Client: The target is the hemerythrin-like domain-containing protein from Thermodesulfobacterium geofontis: MRFFNWDENLATGIPECDLQHKKLINMFNAIYDSIRLNIDKKALKEALDSLIDYFDKHFAFEEKLMEKYQYPEINIHREEHKNFKEALNKILQNPNEEINFLEVLKFFKNWWFNHILTMDKKYGPFLEAKMKK

The starting nanobody, numbered sequentially, is: EVQLVESGGGQVETGGSLRLSCQASGSTSGIGLTAWFRQRPGKEREFVATIYVDIGLTTYGSSVKGRFTISRDNAKSTVYLQMNSLKPEDTAVYYCYASDEDSESWGQGTQVTVSS

A model of the two together, with the target as the first chain:
């Protein structure tokens, strides 16, 4: 059973964005499996850091695309990306708590699932129309 | 369902090298994690190395880091474990693991014996 399932309801309709979303889902599932297998905490941290790095690149790709085609709500979308990164950073860098990898992964998954449905899908029709020109 | 077959085990002297192979067959779509584990005599199964297929990230157990290298040949659906500078403590049955979209699979194991 997959920790995070791709569902057609998640599709933005922009092929490269959907491809990156599917890669991220695969990374979530691989890290979840690593947690279940009790892989060393140092190795789990490397995997989580790699997931975060890919998200940064993915957000930059989305923002660049939205900027290129002058998506009207780009500022709201950028702010949501920024707020999430700040929240995640606080969780990971809290000096009073050990990292609970499963809880961090669940938080990350739940936020991102909602982000796709409420924000990424909004840019799909707009960008699709502009990119056909 | 993925089926895994390990090979390449055997006997080698301290300081020697071996390369293990894990060939996947059946449905391999959506494989995200592949790993090697080992079970040393009288011990519980322990993590050796992982590869996160979509990004190629590799991670290692502390006792093997710097000596072992995990890699994948996507065209052959094969994962390798290159083991260098082998020590008697590396004597174990080595198991290949893979997870995919619907299931997880373990190989049957291959014996590695490092003599002093």
């Amino acid at each position: 059973m997959r920790f995070f399932n791709w569902d057609e309801n998640l599709a933005t309709g922009i092929p490269e964005c959907d491809l990156q979303h599917k890669k991220l889902i695969n990374m979530f599932n691989a890290i979840y499996d690593s947690i279940r297998l009790n892989i060393d905490k140092k190795a789990l941290k490397e995997a989580l850091d790699s997931l975060i790095d890919y998200f940064d690149k993915h957000f930059a790709f989305e923002e660049k695309l939205m900027e290129k085609y002058q998506y009207p709500e780009i500022n709201i979308h950028r702010e949501e990306h920024k707020n999430f990164k700040e929240a995640l950073n606080k969780i990971l860098q809290n000096p009073n708590e050990e990292i609970n990898f499963l809880e961090v992964l669940k938080f990350f998954k739940n936020w991102w699932f909602n982000h796709i449905l409420t924000m990424d899908k909004k840019y799909g029709p707009f960008l699709e129309a502009k990119m056909k020109k | 369902e993925v089926q895994l077959v390990e090979s390449g085990g055997g006997q080698v002297e301290t300081g020697g090298s071996l390369r293990l192979s894990c060939q996947a067959s059946g449905s391999t779509s959506g494989i995200g994690l592949t790993a090697w584990f080992r079970q040393r005599p009288g011990k519980e199964r322990e993590f050796v190395a992982t590869i996160y297929v979509d990004i190629g990230l590799t991670t290692y157990g502390s006792s093997v880091k710097g000596r072992f290298t995990i890699s994948r040949d996507n065209a052959k659906s094969t994962v390798y474990l290159q083991m260098n500078s082998l020590k008697p403590e590396d004597t174990a049955v080595y198991y290949c693991y893979a997870s995919d979209e619907d299931s997880e699979s373990w190989g049957q194991g291959t014996q590695v014996t490092v003599s002093s």

Consultant: Every structure and binding effect here is computed, not measured.

Client: Binder S99, in CDR3, hydrogen-bonds to target D33. Is the S99->L variant predicted to bind worse than the start?

Consultant: Yes, far worse, and no reliable pose emerges. Leucine cannot make that bond and probably crowds the acid. The start remains our reference, the best design so far.

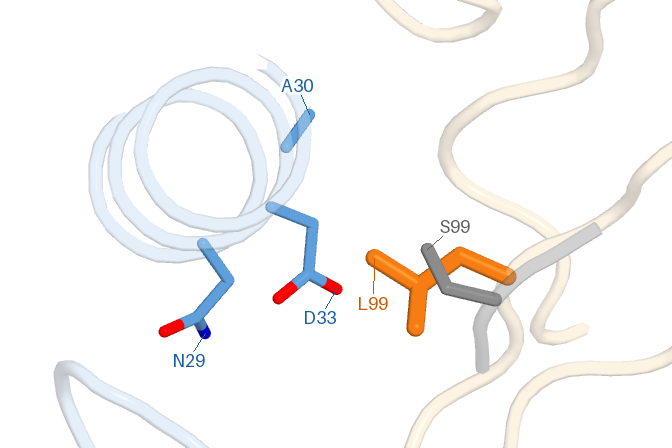
S99->L near target N29, A30 and D33, with the old side chain gray, the new one orange and target residues blue. Each close-up shows one of several predicted models, with close polar atoms joined by dashes; the text follows the consensus of the predictions, so the two can differ.

Client: Binder D54 hydrogen-bonds to target N26, L57 rests on target A47, and E104 pairs with target R36. D54->E/L57->M/E104->D: good idea or bad idea?

Consultant: Predicted binding drops. Binder E54 adds target K23, and M57 adds target E46 and S50. Binder D104 keeps its salt bridge but sits near target D33. That repulsion may contribute, though no swap is isolated.

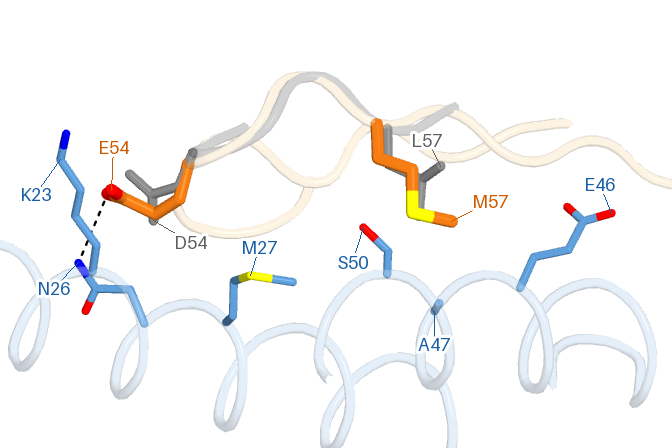
D54->E and L57->M with target K23, N26, E46, A47 and S50.

Client: Binder Y97 lies against target L37. Does Y97->N help or hurt?

Consultant: It hurts badly in the model. Asparagine still touches that leucine, but binder S99 and E104 lose their bonds to target D33 and R36. The ring probably supports this whole patch.

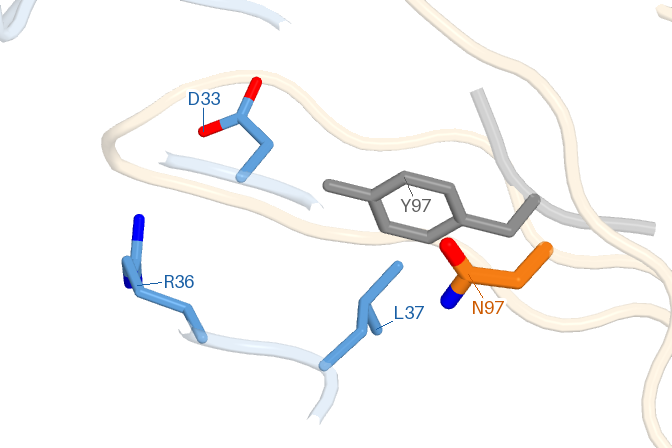
Y97->N beside target D33, R36 and L37.

Client: Binder L33, in CDR1, contacts target A30 and D33. Judge L33->K: does predicted binding drop?

Consultant: Yes, steeply, leaving no dependable pose. Despite the nearby acid, this spot seems to need a nonpolar side chain.

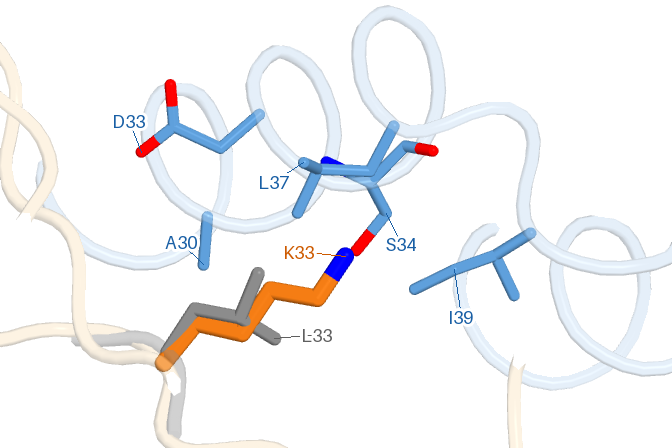
L33->K overlaid on the reference pose, near target A30, D33, S34 and L37.

Client: Besides that leucine, binder I55 touches target M27 and Y54, and T59 touches target A43 and E46. Does L33->S/I55->V/T59->L leave binding unchanged?

Consultant: No, predicted binding falls sharply. Binder S33 only grazes target A30, V55 loses target Y54, and L59 shifts to target E46 and A47. Thinner hydrophobic packing is a plausible cause, but the swaps cannot be separated.

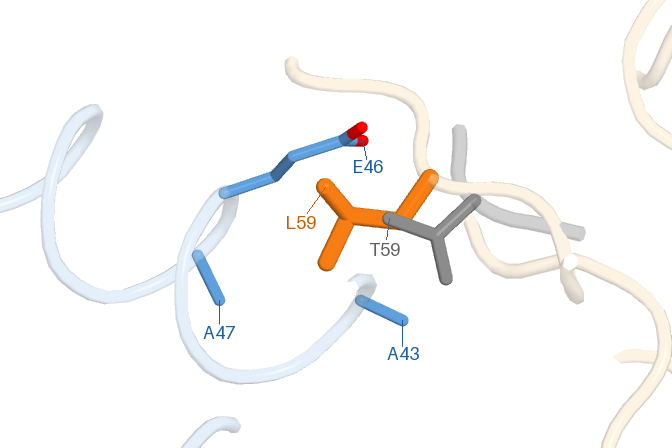
T59->L with target A43, E46 and A47.

Client: Back to binder S99 and its bond to target D33. Is S99->A worse than the reference?

Consultant: Yes, it is predicted to be worse, though milder than leucine. Alanine hardly reaches the acid. Together, the variants suggest that both the hydroxyl and the small size matter.

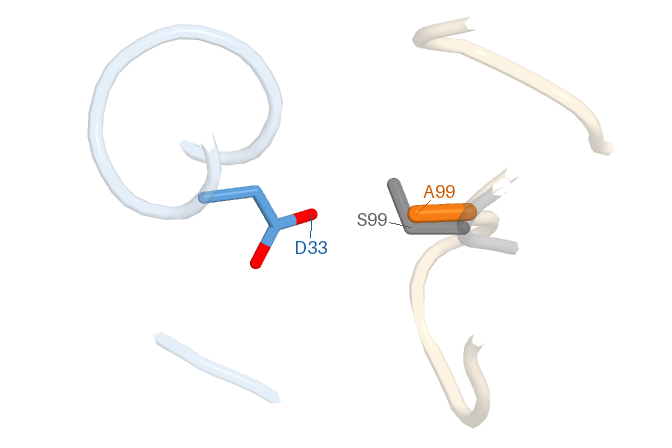
S99->A beside target D33.

Client: L33->D replaces the binder leucine lying on target A30 and D33. Good or bad for binding?

Consultant: Very bad, by prediction, with no trustworthy pose. It would put acid beside acid, but lysine also fares poorly, so lost nonpolar packing is the likelier shared cause.

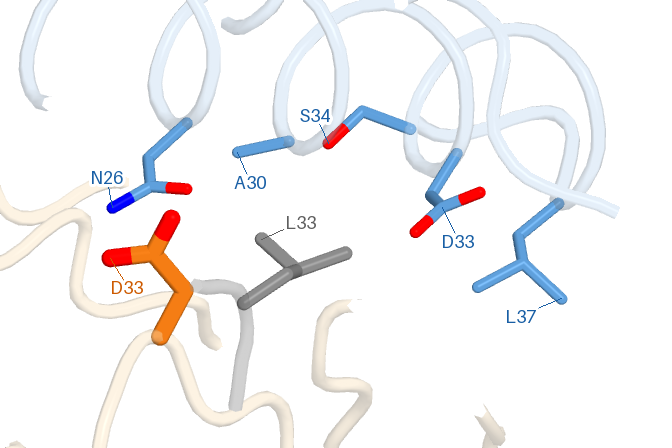
L33->D near target A30, D33, S34 and L37.

Client: Binder D54 bonds to target N26, G56 has no steady contact, and D100 brushes target R2. Does D54->S/G56->E/D100->T help or hurt?

Consultant: It helps predicted binding and becomes the reference. Binder S54 hydrogen-bonds to the backbone of target K23, T100 makes a backbone hydrogen bond with target R2, and E56 finds no steady partner. The new bonds may explain the gain, but no single swap earns the credit.

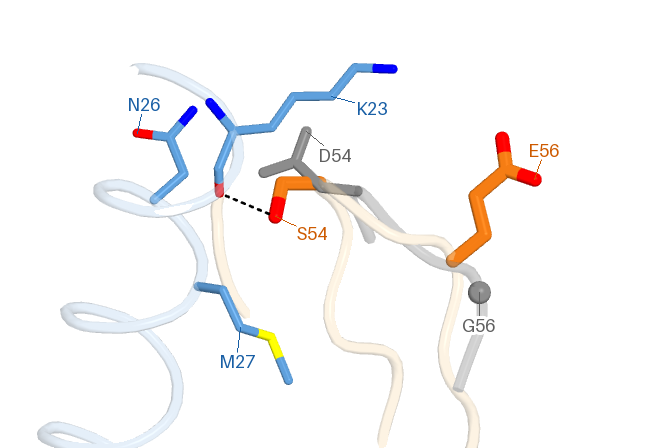
D54->S and G56->E near target K23, N26 and M27.

Client: Binder Y52 hydrogen-bonds to target S34 amid M27, A30, I31 and A47. Binder L57 covers target A47 and S50, and Y97 meets target L37. With Y52->F/L57->Y/Y97->M, does binding drop?

Consultant: Yes, the prediction is far worse and the pose uncertain. A lost hydroxyl, added bulk or a missing ring could each be responsible.

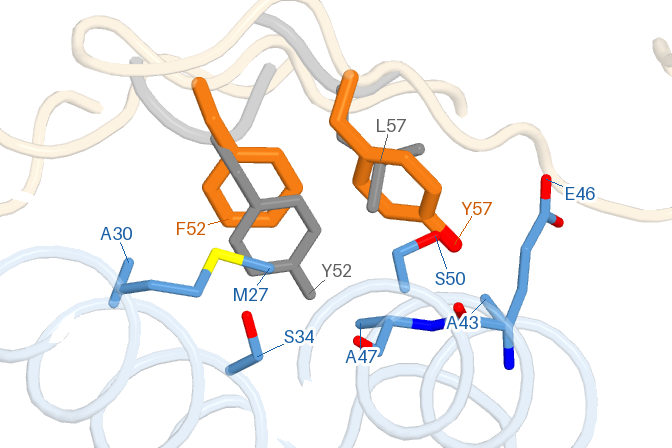
Y52->F and L57->Y overlaid on the reference pose, near target A30, S34, A47 and S50.

Client: Binder I55 sits against target M27 and Y54. Does I55->T leave binding unchanged?

Consultant: No, modelled binding plunges, and no convincing pose remains. Threonine is smaller and polar, probably a poor match for those greasy neighbors.

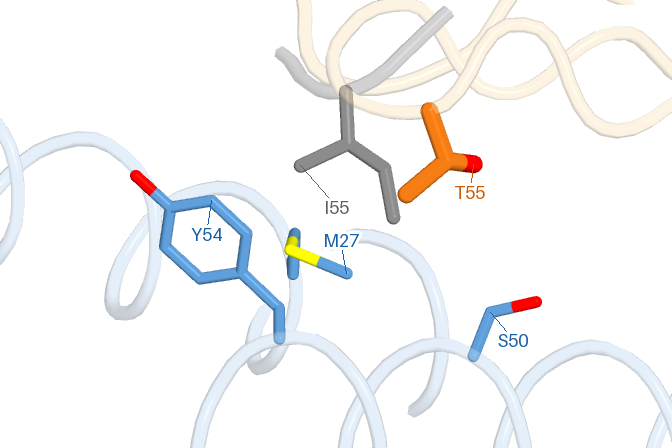
I55->T with target M27, S50 and Y54.

Client: Binder E101 leans on target R2 and makes a backbone hydrogen bond with it. Is E101->G worse than the reference?

Consultant: No, it is predicted to be better, and we carry it forward. Glycine makes only glancing contacts, but binder D102 now forms a salt bridge with target R2, and I55 gains target S50. Removing the glutamate may let its neighbor claim the arginine.

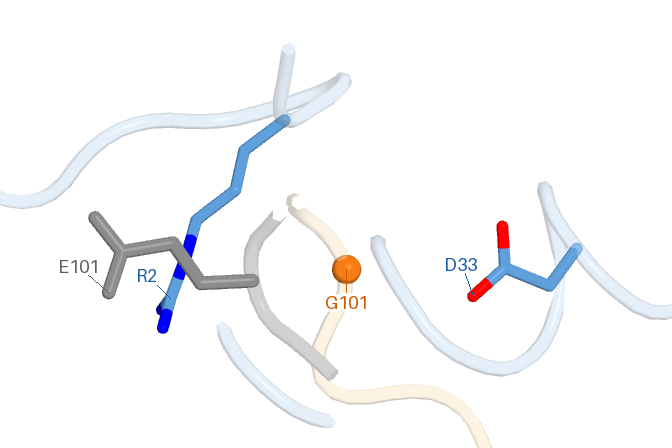
E101->G near target R2 and D33.

Client: Binder G32 scarcely touches target A30. G32->I: good idea or bad idea?

Consultant: Good idea: predicted affinity rises, making this the reference. Isoleucine nestles against target N26, N29 and A30, apparently covering helix surface that glycine leaves bare.

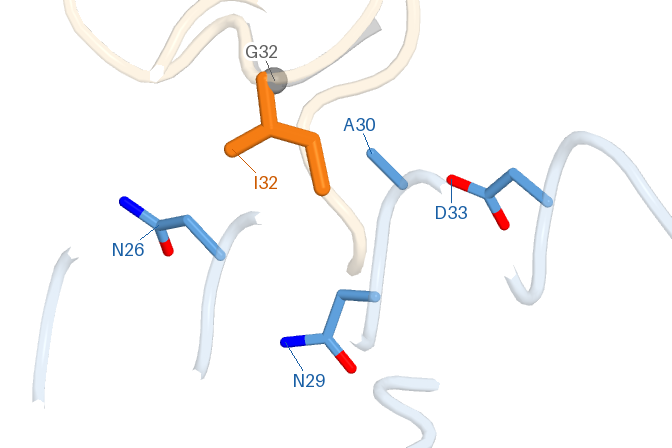
G32->I with target N26, N29, A30 and D33.

Client: Binder G101 skims target M1, R2 and D33. Does G101->L help or hurt?

Consultant: Neither, in the model, so glycine stays. Leucine contacts target R2 and N29, while binder D102 loses its packing against that arginine. The earlier gain thus seems due more to removing glutamate than to glycine's flexibility.

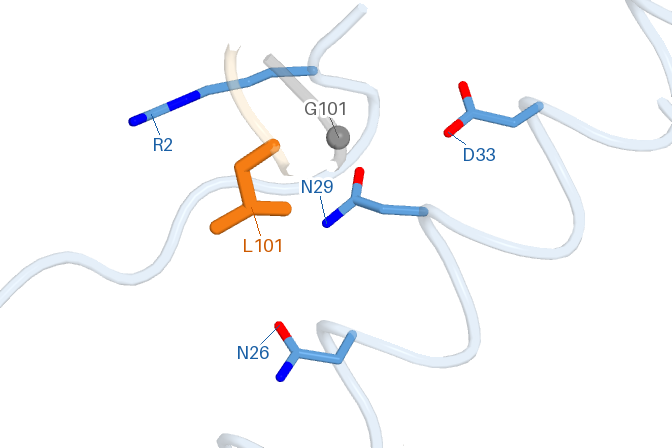
G101->L near target R2, N26, N29 and D33.

Client: Binder G30 has no lasting target contact. Judge G30->D: does binding drop?

Consultant: No, predicted binding holds steady. Aspartate finds no partner either, which likely explains it. The reference stands.

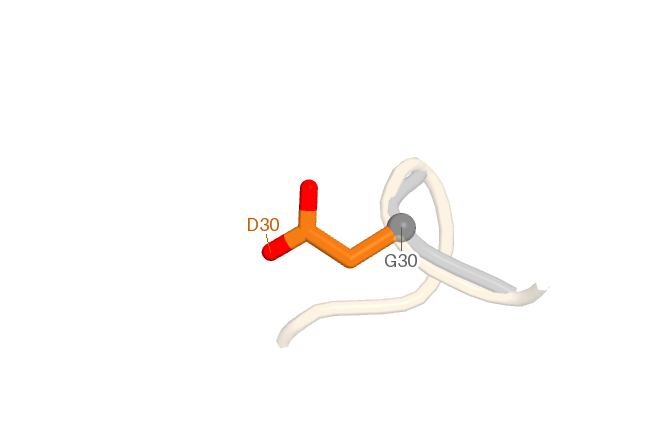
G30->D, with no target residue close enough to draw.

Client: Binder G30 is still free, S54 bonds to target K23, and I55 touches target M27, S50 and Y54. Does G30->D/S54->E/I55->L leave binding unchanged?

Consultant: Yes, about the same by prediction, so the reference stays. Binder D30 remains unengaged, E54 hydrogen-bonds to target N26, and L55 keeps target M27 and S50 but loses Y54. Gains and losses may cancel.

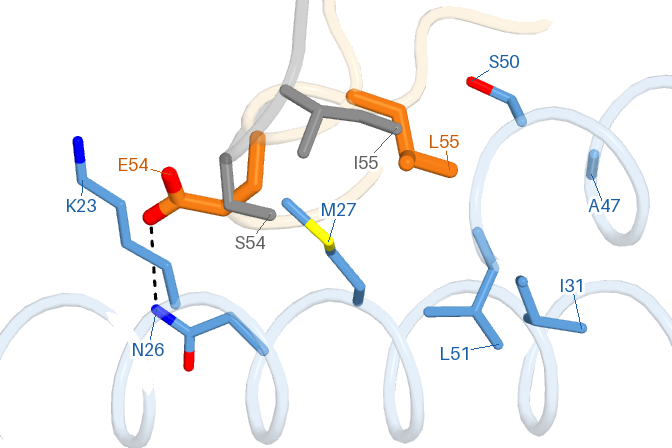
S54->E and I55->L with target K23, N26, M27 and S50.

Client: Binder Y52 bonds to target S34 and packs among the surrounding helix residues. Is Y52->H worse than the reference?

Consultant: Yes, predicted binding weakens. Histidine retains only target A30 and I31, while binder S54 and I55 also lose contacts. Tyrosine's reach probably helps seat all of CDR2.

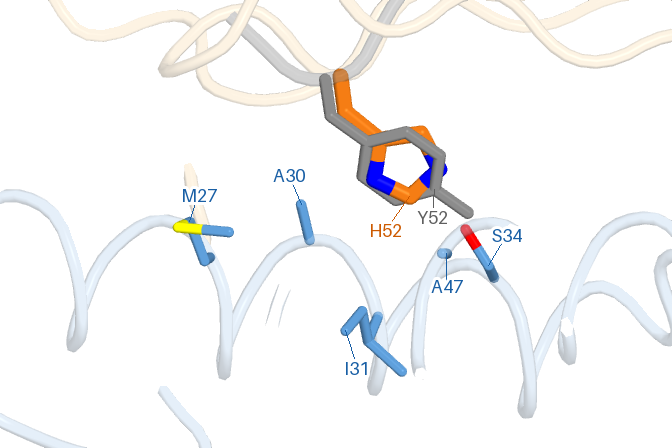
Y52->H among target M27, A30, I31, S34 and A47.

Client: Alongside that tyrosine, binder L57 touches target A47 and S50, and D102 pairs with target R2. Y52->T/L57->F/D102->T: good or bad?

Consultant: Bad: computed binding falls a long way, without a credible pose. Losing the ring and the salt bridge could both matter, as could the bulkier phenylalanine.

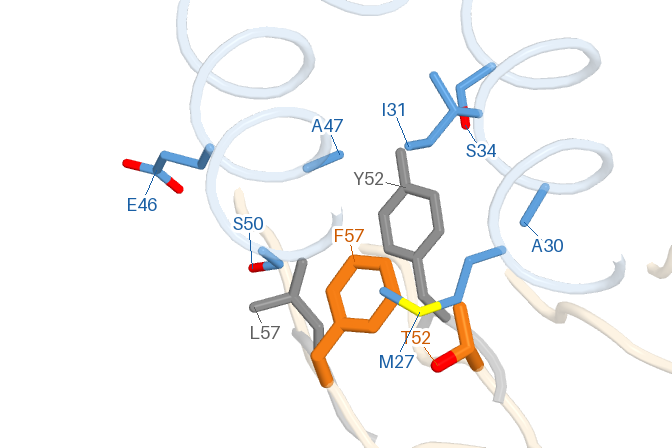
Y52->T and L57->F near target M27, A30, S34, A47 and S50.

Client: Which design is best overall?

Consultant: The one carrying G32->I/D54->S/G56->E/D100->T/E101->G. It is predicted to bind far better than the start, with a confidently modelled interface: EVQLVESGGGQVETGGSLRLSCQASGSTSGIILTAWFRQRPGKEREFVATIYVSIELTTYGSSVKGRFTISRDNAKSTVYLQMNSLKPEDTAVYYCYASTGDSESWGQGTQVTVSS

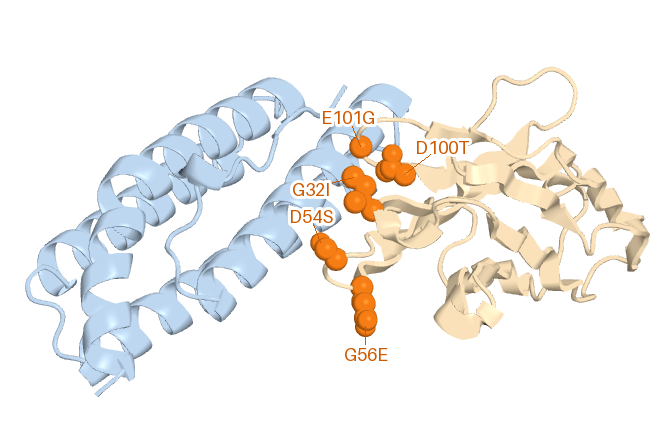
The final complex, target pale blue and binder pale orange, with side chains that differ from the start as orange spheres.

Client: What does this target want from a binder?

Consultant: The predictions favor hydrophobic coverage of its helices. That means binder I32 and L33 over target A30, and isoleucine or perhaps leucine at binder 55 against target M27. Binder Y52 supplies both a ring and a hydroxyl for target S34. Binder Y97, with framework F37 and W106, surrounds target L37.

Polar contacts complete the site: small binder S99 for target D33, and binder D102, E104 and K65 for target R2, R36 and E46, respectively. The salt bridges are never tested alone. Binder 30 tolerates aspartate, and 101 accepts glycine or leucine.

The predictions argue against charge at binder 33, smaller polar residues at 52, 55 or 97, losing the hydroxyl at 99, and glutamate at 101. Aromatics at binder 57 look doubtful, but appear only alongside other swaps.